# Nanobody design against a Desulfosarcina adhesin

The target is an adhesin from Desulfosarcina, possibly a single domain of it: MLTVTGSAAQAVAEYFKTMEVKPVRIFLSQGCGGRQLAMALDEAKPSDAVVETGGFQFIMDRTLLDQAQSVQIDYADMGFRISSSLELAGGCRGCDTTGCCCS

The starting nanobody, numbered sequentially along its chain: QVQLVESGGGLVQAGGSLRLSCAASGSTISNYHLGWYRQAPGKQREVVATSFRTGPPLYADSVKGRFTISRDNDKNTVDLQMNNLKPEDTADYYCRAWRRDYYGELYDYWGQGTQVTVSS

Structure prediction before any mutation:
């Protein structure tokens, strides 16, 4: 299931203070270290699971959510944290420096 | 206090790729949210991609899967890799750095912009 914390909902509200509110999609993105969960502004589709929190919609492809089993969106340390049971191989481990350790 | 200078814009054919770079000076960007925005002639400025200080980025729907934002705190830069460019991506592209302090005060800086033109 897809869960959004109170901290994440508040951060989203702050982000949308100066722009049009849109659903926030969680998707697999090709990053410099491999695939990772990322966010985009999008419209809900029939294939999506939709979670509404604090007046904001969070959407994720139902098949991807089933693979991930549980997905939690949190906000901490001036950033969003997306945690899941999905094991994403090929990421740049220990890449805490600026710039990606891939390519 | 923070100065942002964009580079890498130019003319490119549809389907092509371009990498924009934004160099920051005056302070490190490590404690800032970073973003790329664009403005086409006669239109309002819109968000393209946001790199929060930590965690995953956020993209506009129109560029999802085609554009990638990345930050380099050591080089003090934020880049935008743009693939599969379309004529509708034609715009001035702006770099932004912002944060709020403990008291909620907003510090907000913008670059001067770099032009991207995608020909059909």
């Amino acid at each position: 299931m897809l869960t959004v914390t109170g901290s994440a909902a508040q951060a989203v509200a702050e982000y949308f203070k100066t722009m049009e509110v849109k659903p926030v999609r969680i998707f697999l993105s090709q990053g410099c270290g491999g695939r990772q969960l990322a966010m985009a502004l999008d419209e809900a589709k029939p294939s999506d699971a939709v979670v509404e929190t604090g007046g904001f919609q969070f959407i994720m492809d139902r098949t991807l959510l089933d693979q991930a089993q549980s997905v939690q969106i949190d906000y901490a340390d001036m950033g969003f944290r997306i945690s899941s049971s999905l094991e994403l191989a090929g990421g740049c481990r220990g890449c805490d420096t600026t710039g990606c350790c891939c390519s | 206090q923070v100065q942002l200078v964009e580079s890498g814009g130019g003319l490119v054919q549809a389907g092509g790729s371009l990498r924009l770079s934004c160099a920051a000076s005056g302070s490190t960007i490590s404690n800032y949210h970073l973003g790329w925005y664009r403005q086409a002639p006669g239109k309002q400025r819109e968000v393209v991609a946001t790199s929060f200080r930590t965690g995953p980025p956020l993209y506009a729907d129109s560029v999802k899967g085609r554009f990638t934002i990345s930050r380099d705190n050591d080089k003090n830069t934020v880049d935008l890799q743009m693939n599969n460019l379309k004529p509708e991506d034609t715009a001035d592209y702006y770099c932004r750095a912002w944060r709020r302090d403990y008291y909620g005060e907003l510090y907000d800086y913008w670059g001067q912009g770099t032009q991207v033109t995608v020909s059909s």

All structures and effects on binding here are computed predictions, not measurements.

## The binder's CDR2 and CDR3 loops

The first mutant pairs P56G in CDR2 with R100K in CDR3, and computed binding goes down. In the starting design, Pro56 rests against the target's Ile82 and Arg100 forms a salt bridge with its Glu14. The mutant has no reliable docked structure. Lysine keeps the charge while glycine gives up a nonpolar ring, so P56G is the likelier cause, though it is not isolated.

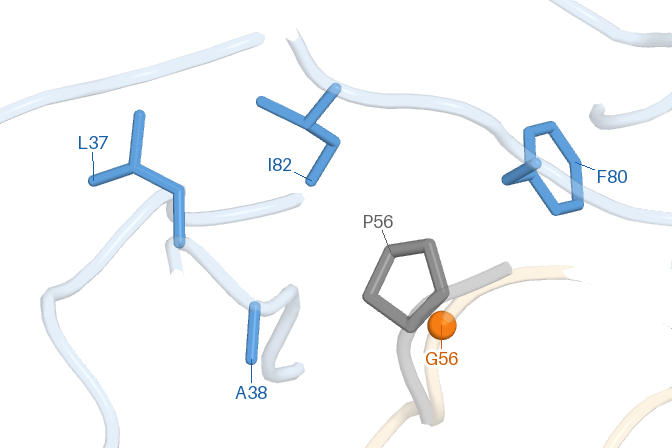
P56G beside the target's Leu37, Ala38, Phe80 and Ile82, with the old side chain gray, the new one orange and target residues blue. Dashes in these pictures mark polar contacts in a single prediction; the text counts only contacts that most of the models share.

With T54S and Y59I, both in CDR2, predicted binding is much weaker. The binder's Thr54 had hydrogen-bonded to the target's Asp77–Gly79 backbone and packed against Asp77, while Tyr59 paired its backbone with the target's Met39 and Leu41. Losing threonine's methyl or tyrosine's ring could unsettle these contacts, but the mutant's placement is too uncertain to tell.

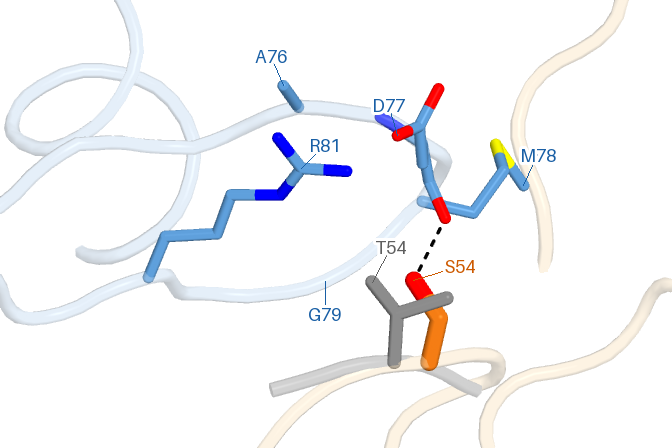
T54S near the target's Asp77, Met78, Gly79 and Arg81.

L58I and Y59T together make the modelled interaction far weaker. The binder's Leu58 had nestled among the target's Tyr15, Met39 and Leu41, and the model now finds no convincing arrangement. Both new side chains branch close to the backbone, which may fit this stretch poorly.

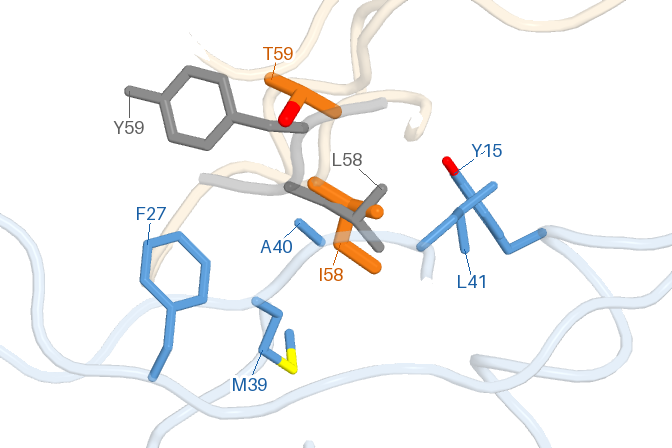
L58I and Y59T with the target's Tyr15, Phe27, Met39 and Leu41.

When F52I in CDR2 is combined with R99V in CDR3, the modelled interface deteriorates sharply. The binder's Phe52 had lain against the target's aromatic Tyr15 and Phe80, whereas Arg99 only grazed its Met78. Losing the ring seems the more probable cause, but the edits come together and the complex cannot be modelled reliably.

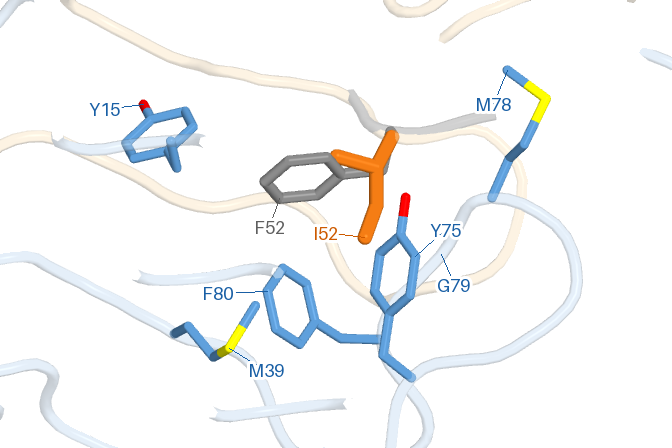
F52I, overlaid on the earlier design's pose, near the target's Tyr15, Met78 and Phe80.

## CDR2 against the target's Asp77–Ile82 stretch

P56V on its own sends computed binding up by a large margin. Where proline touched only the target's Ile82, valine also reaches Ala38, Met39 and Phe80, a nonpolar patch spanning two strands. It gains a backbone hydrogen bond with Phe80 too, plausibly because it has the amide hydrogen that proline lacks. The binder's Pro57 now meets the target's Ala38, and Tyr59 meets Phe27 and Ala40, although Arg100 loses its salt bridge. This becomes the best design so far.

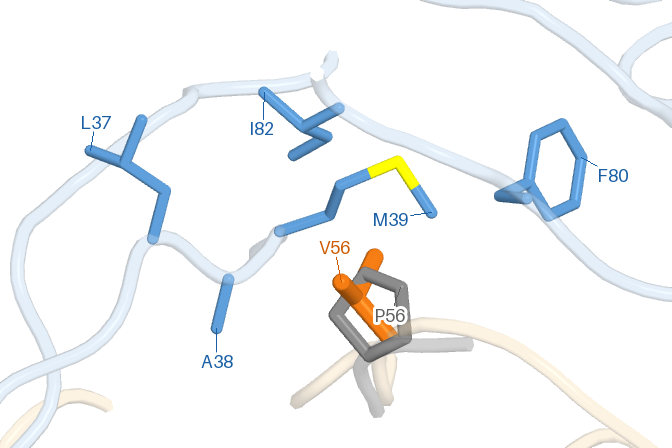
P56V among the target's Ala38, Met39, Phe80 and Ile82.

Adding R53A in CDR2 and R100K makes predicted binding stronger. Ala53 gives up arginine's salt bridge with the target's Asp77 but retains the backbone hydrogen bond and packing with Met78. Lys100 forms a salt bridge with Glu14 on a target helix, where Arg100 no longer had a steady contact. The Asp77 bridge thus looks dispensable, though neither edit can take sole credit. Both are carried forward.

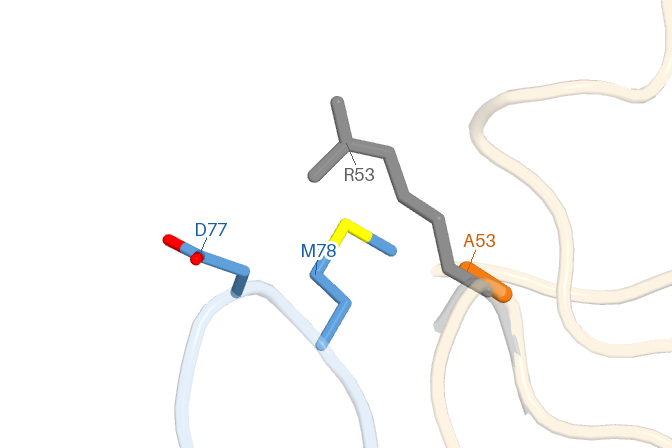
R53A beside the target's Asp77 and Met78.

The CDR2 pair T54K and G55A leaves the modelled interaction much weaker. Thr54 had been hydrogen-bonding to the target's Asp77–Gly79 backbone and to Arg81, with Gly55 just brushing Phe80 and Arg81. No trustworthy complex emerges. Lysine removes the hydroxyl and puts positive charge near Arg81, and alanine may resist a backbone shape that glycine allows.

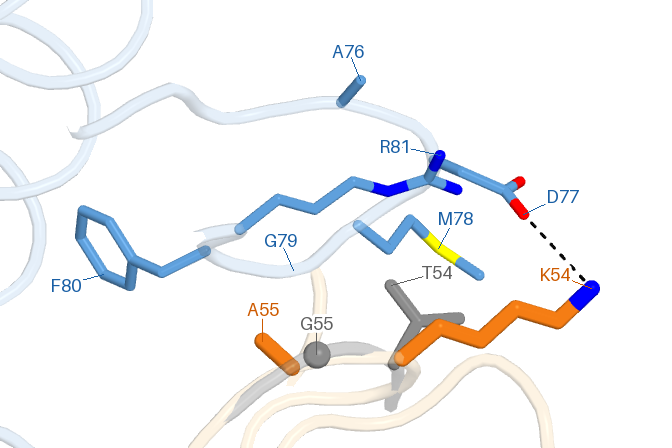
T54K and G55A near the target's Asp77, Gly79, Phe80 and Arg81.

For V56E with P57Y, computed binding goes down steeply. The binder's Val56 had covered the target's Met39, Phe80 and Ile82, while Pro57 touched Ala38 and made a backbone hydrogen bond with Met39. The mutant's position is unresolved, but a charge on a nonpolar patch and a bulky replacement for proline are both plausible liabilities.

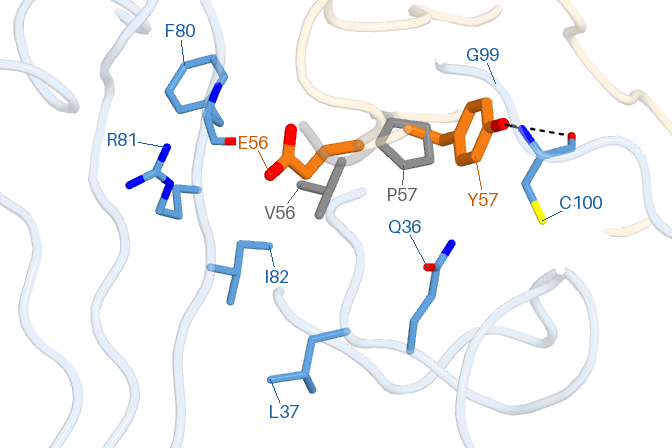
V56E and P57Y with the target's Gln36, Leu37, Phe80 and Ile82.

A53R and V56P restore two starting residues, and the modelled interface deteriorates greatly. Arg53 recovers its salt bridge with the target's Asp77. Pro56, however, touches only Ala38, losing valine's packing and its backbone bond with Phe80. The binder's Pro57 also lets go of the target's Ala38 and Met39, and Tyr59 leaves Phe27. The salt bridge apparently cannot make up for these losses.

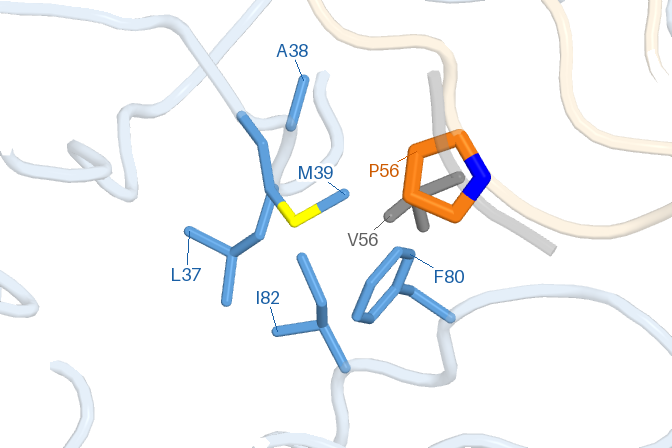
V56P beside the target's Ala38, Met39, Phe80 and Ile82.

Predicted binding is far weaker with P57F and R99I. The binder's Pro57 had sat against the target's Ala38 and Met39, while Arg99 had no consistent contact. With no dependable structure, the cause is open: phenylalanine may fit poorly in proline's place, or the CDR3 edit may act indirectly.

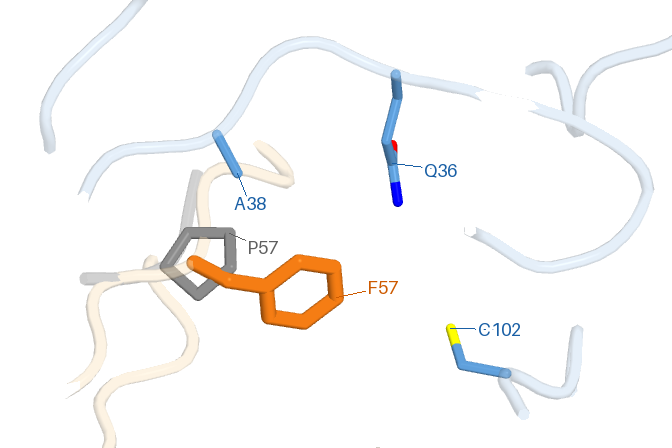
P57F near the target's Gln36, Ala38 and Cys102.

The single edit V56W makes the modelled interaction much weaker, and the binder no longer docks in a credible way. Tryptophan is hydrophobic like valine, but its double ring is probably too large for the space by the target's Met39, Phe80 and Ile82.

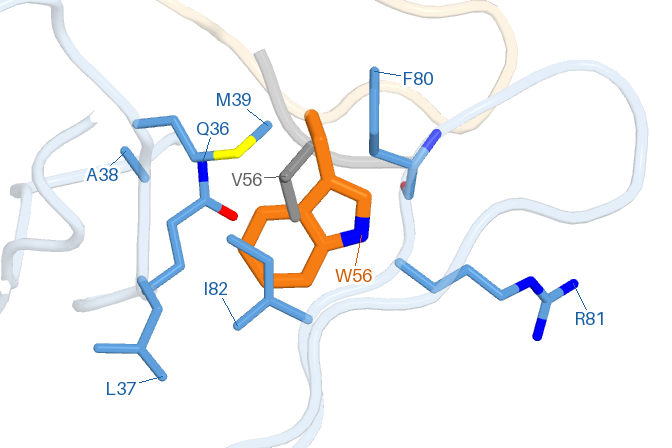
V56W among the target's Leu37, Met39, Phe80 and Ile82.

With V56G, computed binding goes down a long way. Glycine makes only glancing contact with the target's Phe80, and both valine's packing and its backbone hydrogen bond disappear. An available amide hydrogen is therefore not enough; a side chain that fills the patch seems necessary to hold the backbone in place.

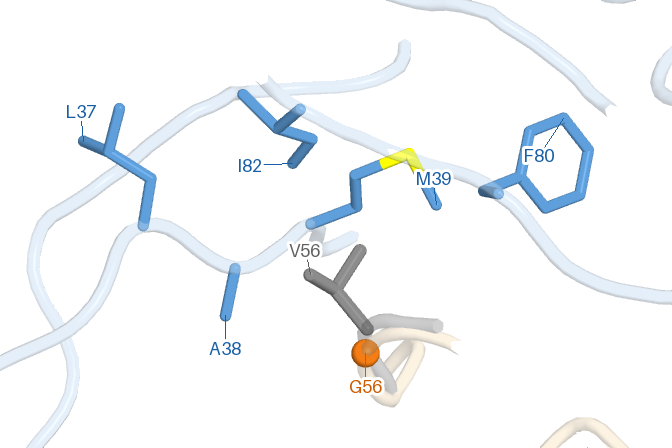
V56G facing the target's Ala38, Met39, Phe80 and Ile82.

## CDR2 along the target's Ala38–Leu41 strand

With T50N and Y59F, both in CDR2, the modelled interface improves. Asn50 keeps threonine's hydrogen bond with the target's Tyr15 but not its packing. Phe59 keeps the contact with the target's Phe27 and the backbone bonds with Met39 and Leu41, while losing Ala40. Dropping a hydroxyl may suit these nonpolar surroundings, but the contacts do not explain the gain, and neither edit is tested alone. This mutant is now the best design so far.

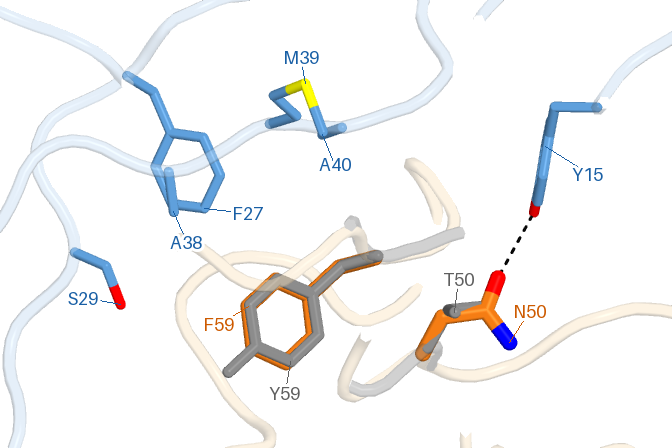
Y59F and T50N with the target's Tyr15, Phe27, Met39 and Ala40.

P57T makes predicted binding much weaker. Threonine preserves the backbone bond with the target's Met39 but loses proline's contact with Ala38. Other contacts rearrange: the binder's Phe52 gains Met39 and Thr54 trades its hydrogen bond to the Asp77 backbone for one to Phe80, while His33 and Ala53 lose contacts with Met78. Proline's rigid ring may be what keeps the loop aligned.

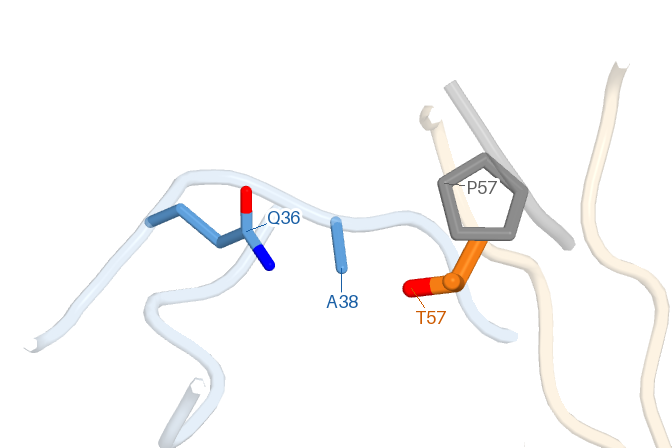
P57T next to the target's Gln36 and Ala38.

Combining V56Q and F59W drives computed binding far down. Gln56 holds on to the Phe80 backbone bond and Ile82, but loses valine's packing against the target's Ala38, Met39 and Phe80. Trp59 keeps phenylalanine's contacts. The binder's Pro57 detaches from Ala38 and Met39, and framework Lys64 from the target's Arg25, though framework Val47 gains Met19. The pattern points toward the polar glutamine without clearing tryptophan.

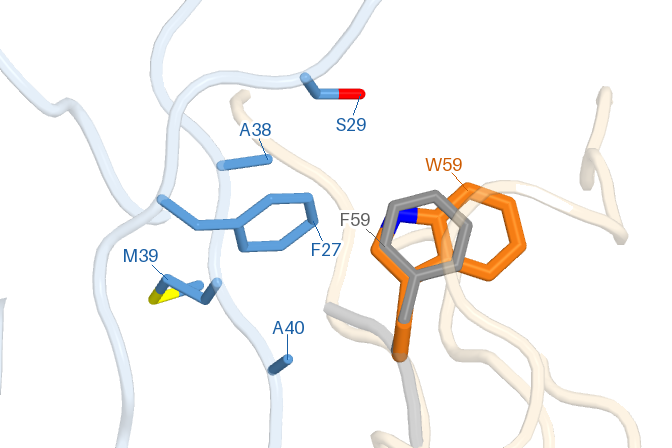
F59W near the target's Phe27, Ser29, Met39 and Ala40.

The modelled interaction gets far weaker with F59S alone. Serine maintains the backbone bonds with the target's Met39 and Leu41 but no longer packs against Phe27. The binder's Val56 also loses the target's Ala38, and Lys64 loses Arg25. Backbone pairing here seems to need the support of a ring on Phe27.

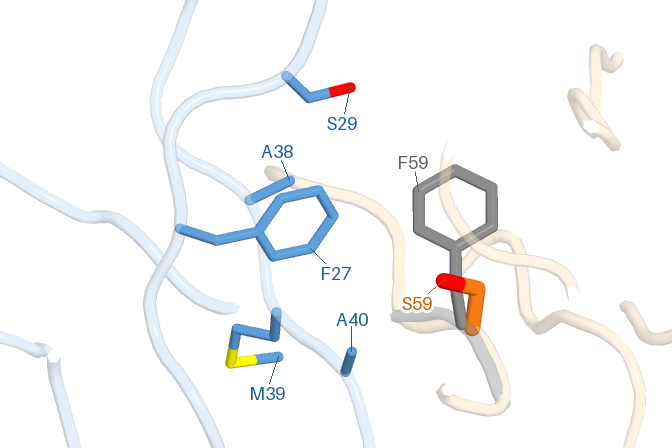
F59S facing the target's Phe27, Met39 and Ala40.

For L58W, the modelled interface deteriorates markedly. Tryptophan retains leucine's partners on the target, Tyr15, Met39 and Leu41, and adds Val12, Val24 and Phe80. The extra contacts do not account for the decline; the large ring may crowd a site that leucine already fills well.

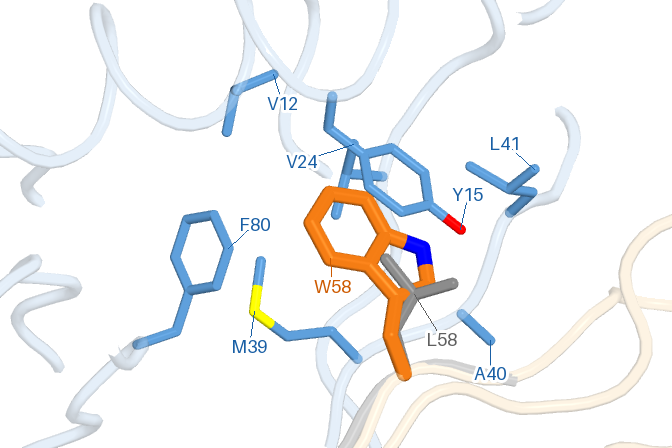
L58W among the target's Val12, Tyr15, Val24, Met39, Leu41 and Phe80.

With S30R in CDR1 and V56F, predicted binding is much weaker. Neither serine nor arginine at binder position 30 contacts the target steadily. Phe56 keeps valine's packing partners and adds the target's Leu37, but the backbone bond with Phe80 is gone and Lys64 no longer touches the target's Arg25. The ring may prop the backbones apart, although an effect of S30R is not excluded.

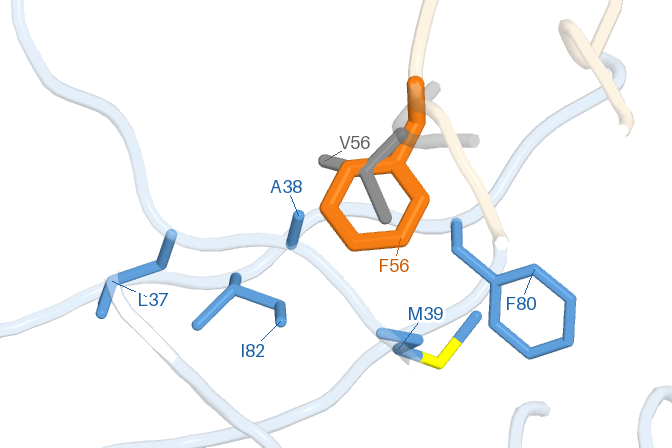
V56F against the target's Leu37, Ala38, Met39, Phe80 and Ile82.

## What the target wants from a binder

The best design overall carries T50N, R53A, P56V, Y59F and R100K. Its interface is modelled with confidence, and its predicted binding is far stronger than that of the starting design.

Its sequence is: QVQLVESGGGLVQAGGSLRLSCAASGSTISNYHLGWYRQAPGKQREVVANSFATGVPLFADSVKGRFTISRDNDKNTVDLQMNNLKPEDTADYYCRAWRKDYYGELYDYWGQGTQVTVSS

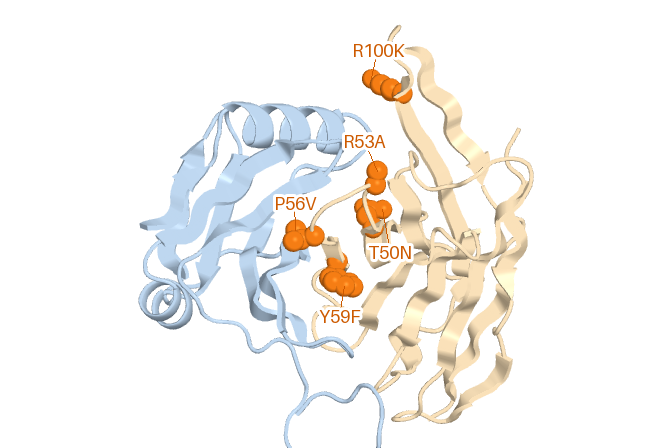
The whole final complex, with the target pale blue, the binder pale orange and side chains that differ from the start as orange spheres.

The predictions favor a CDR2 that forms backbone hydrogen bonds with the target's Met39, Leu41, Met78 and Phe80, supported by well-fitting nonpolar side chains. Binder position 56 is the clearest case: compact valine covers the Ala38, Met39, Phe80 and Ile82 patch while leaving the backbone free to pair. Next to it, the models prefer proline at 57 against Ala38, leucine at 58 among Tyr15, Met39 and Leu41, and an aromatic ring at 59 on Phe27, with phenylalanine in the best design.

Evidence for the other binder positions comes only from paired edits. It favors keeping an aromatic Phe52 by the target's Tyr15 and Phe80, and Thr54 with Gly55 beside its Asp77–Arg81 stretch. A hydrogen-bonding side chain at 50 for Tyr15, a small one at 53 and lysine at 100 for Glu14 all fit the best model.

The predictions argue against proline, glycine, bulky rings or polar side chains at 56, replacing Pro57, enlarging Leu58 and removing the ring at 59. Extra contacts or an added salt bridge do not by themselves raise computed binding, which appears to depend more on a close fit with the backbone pairing intact.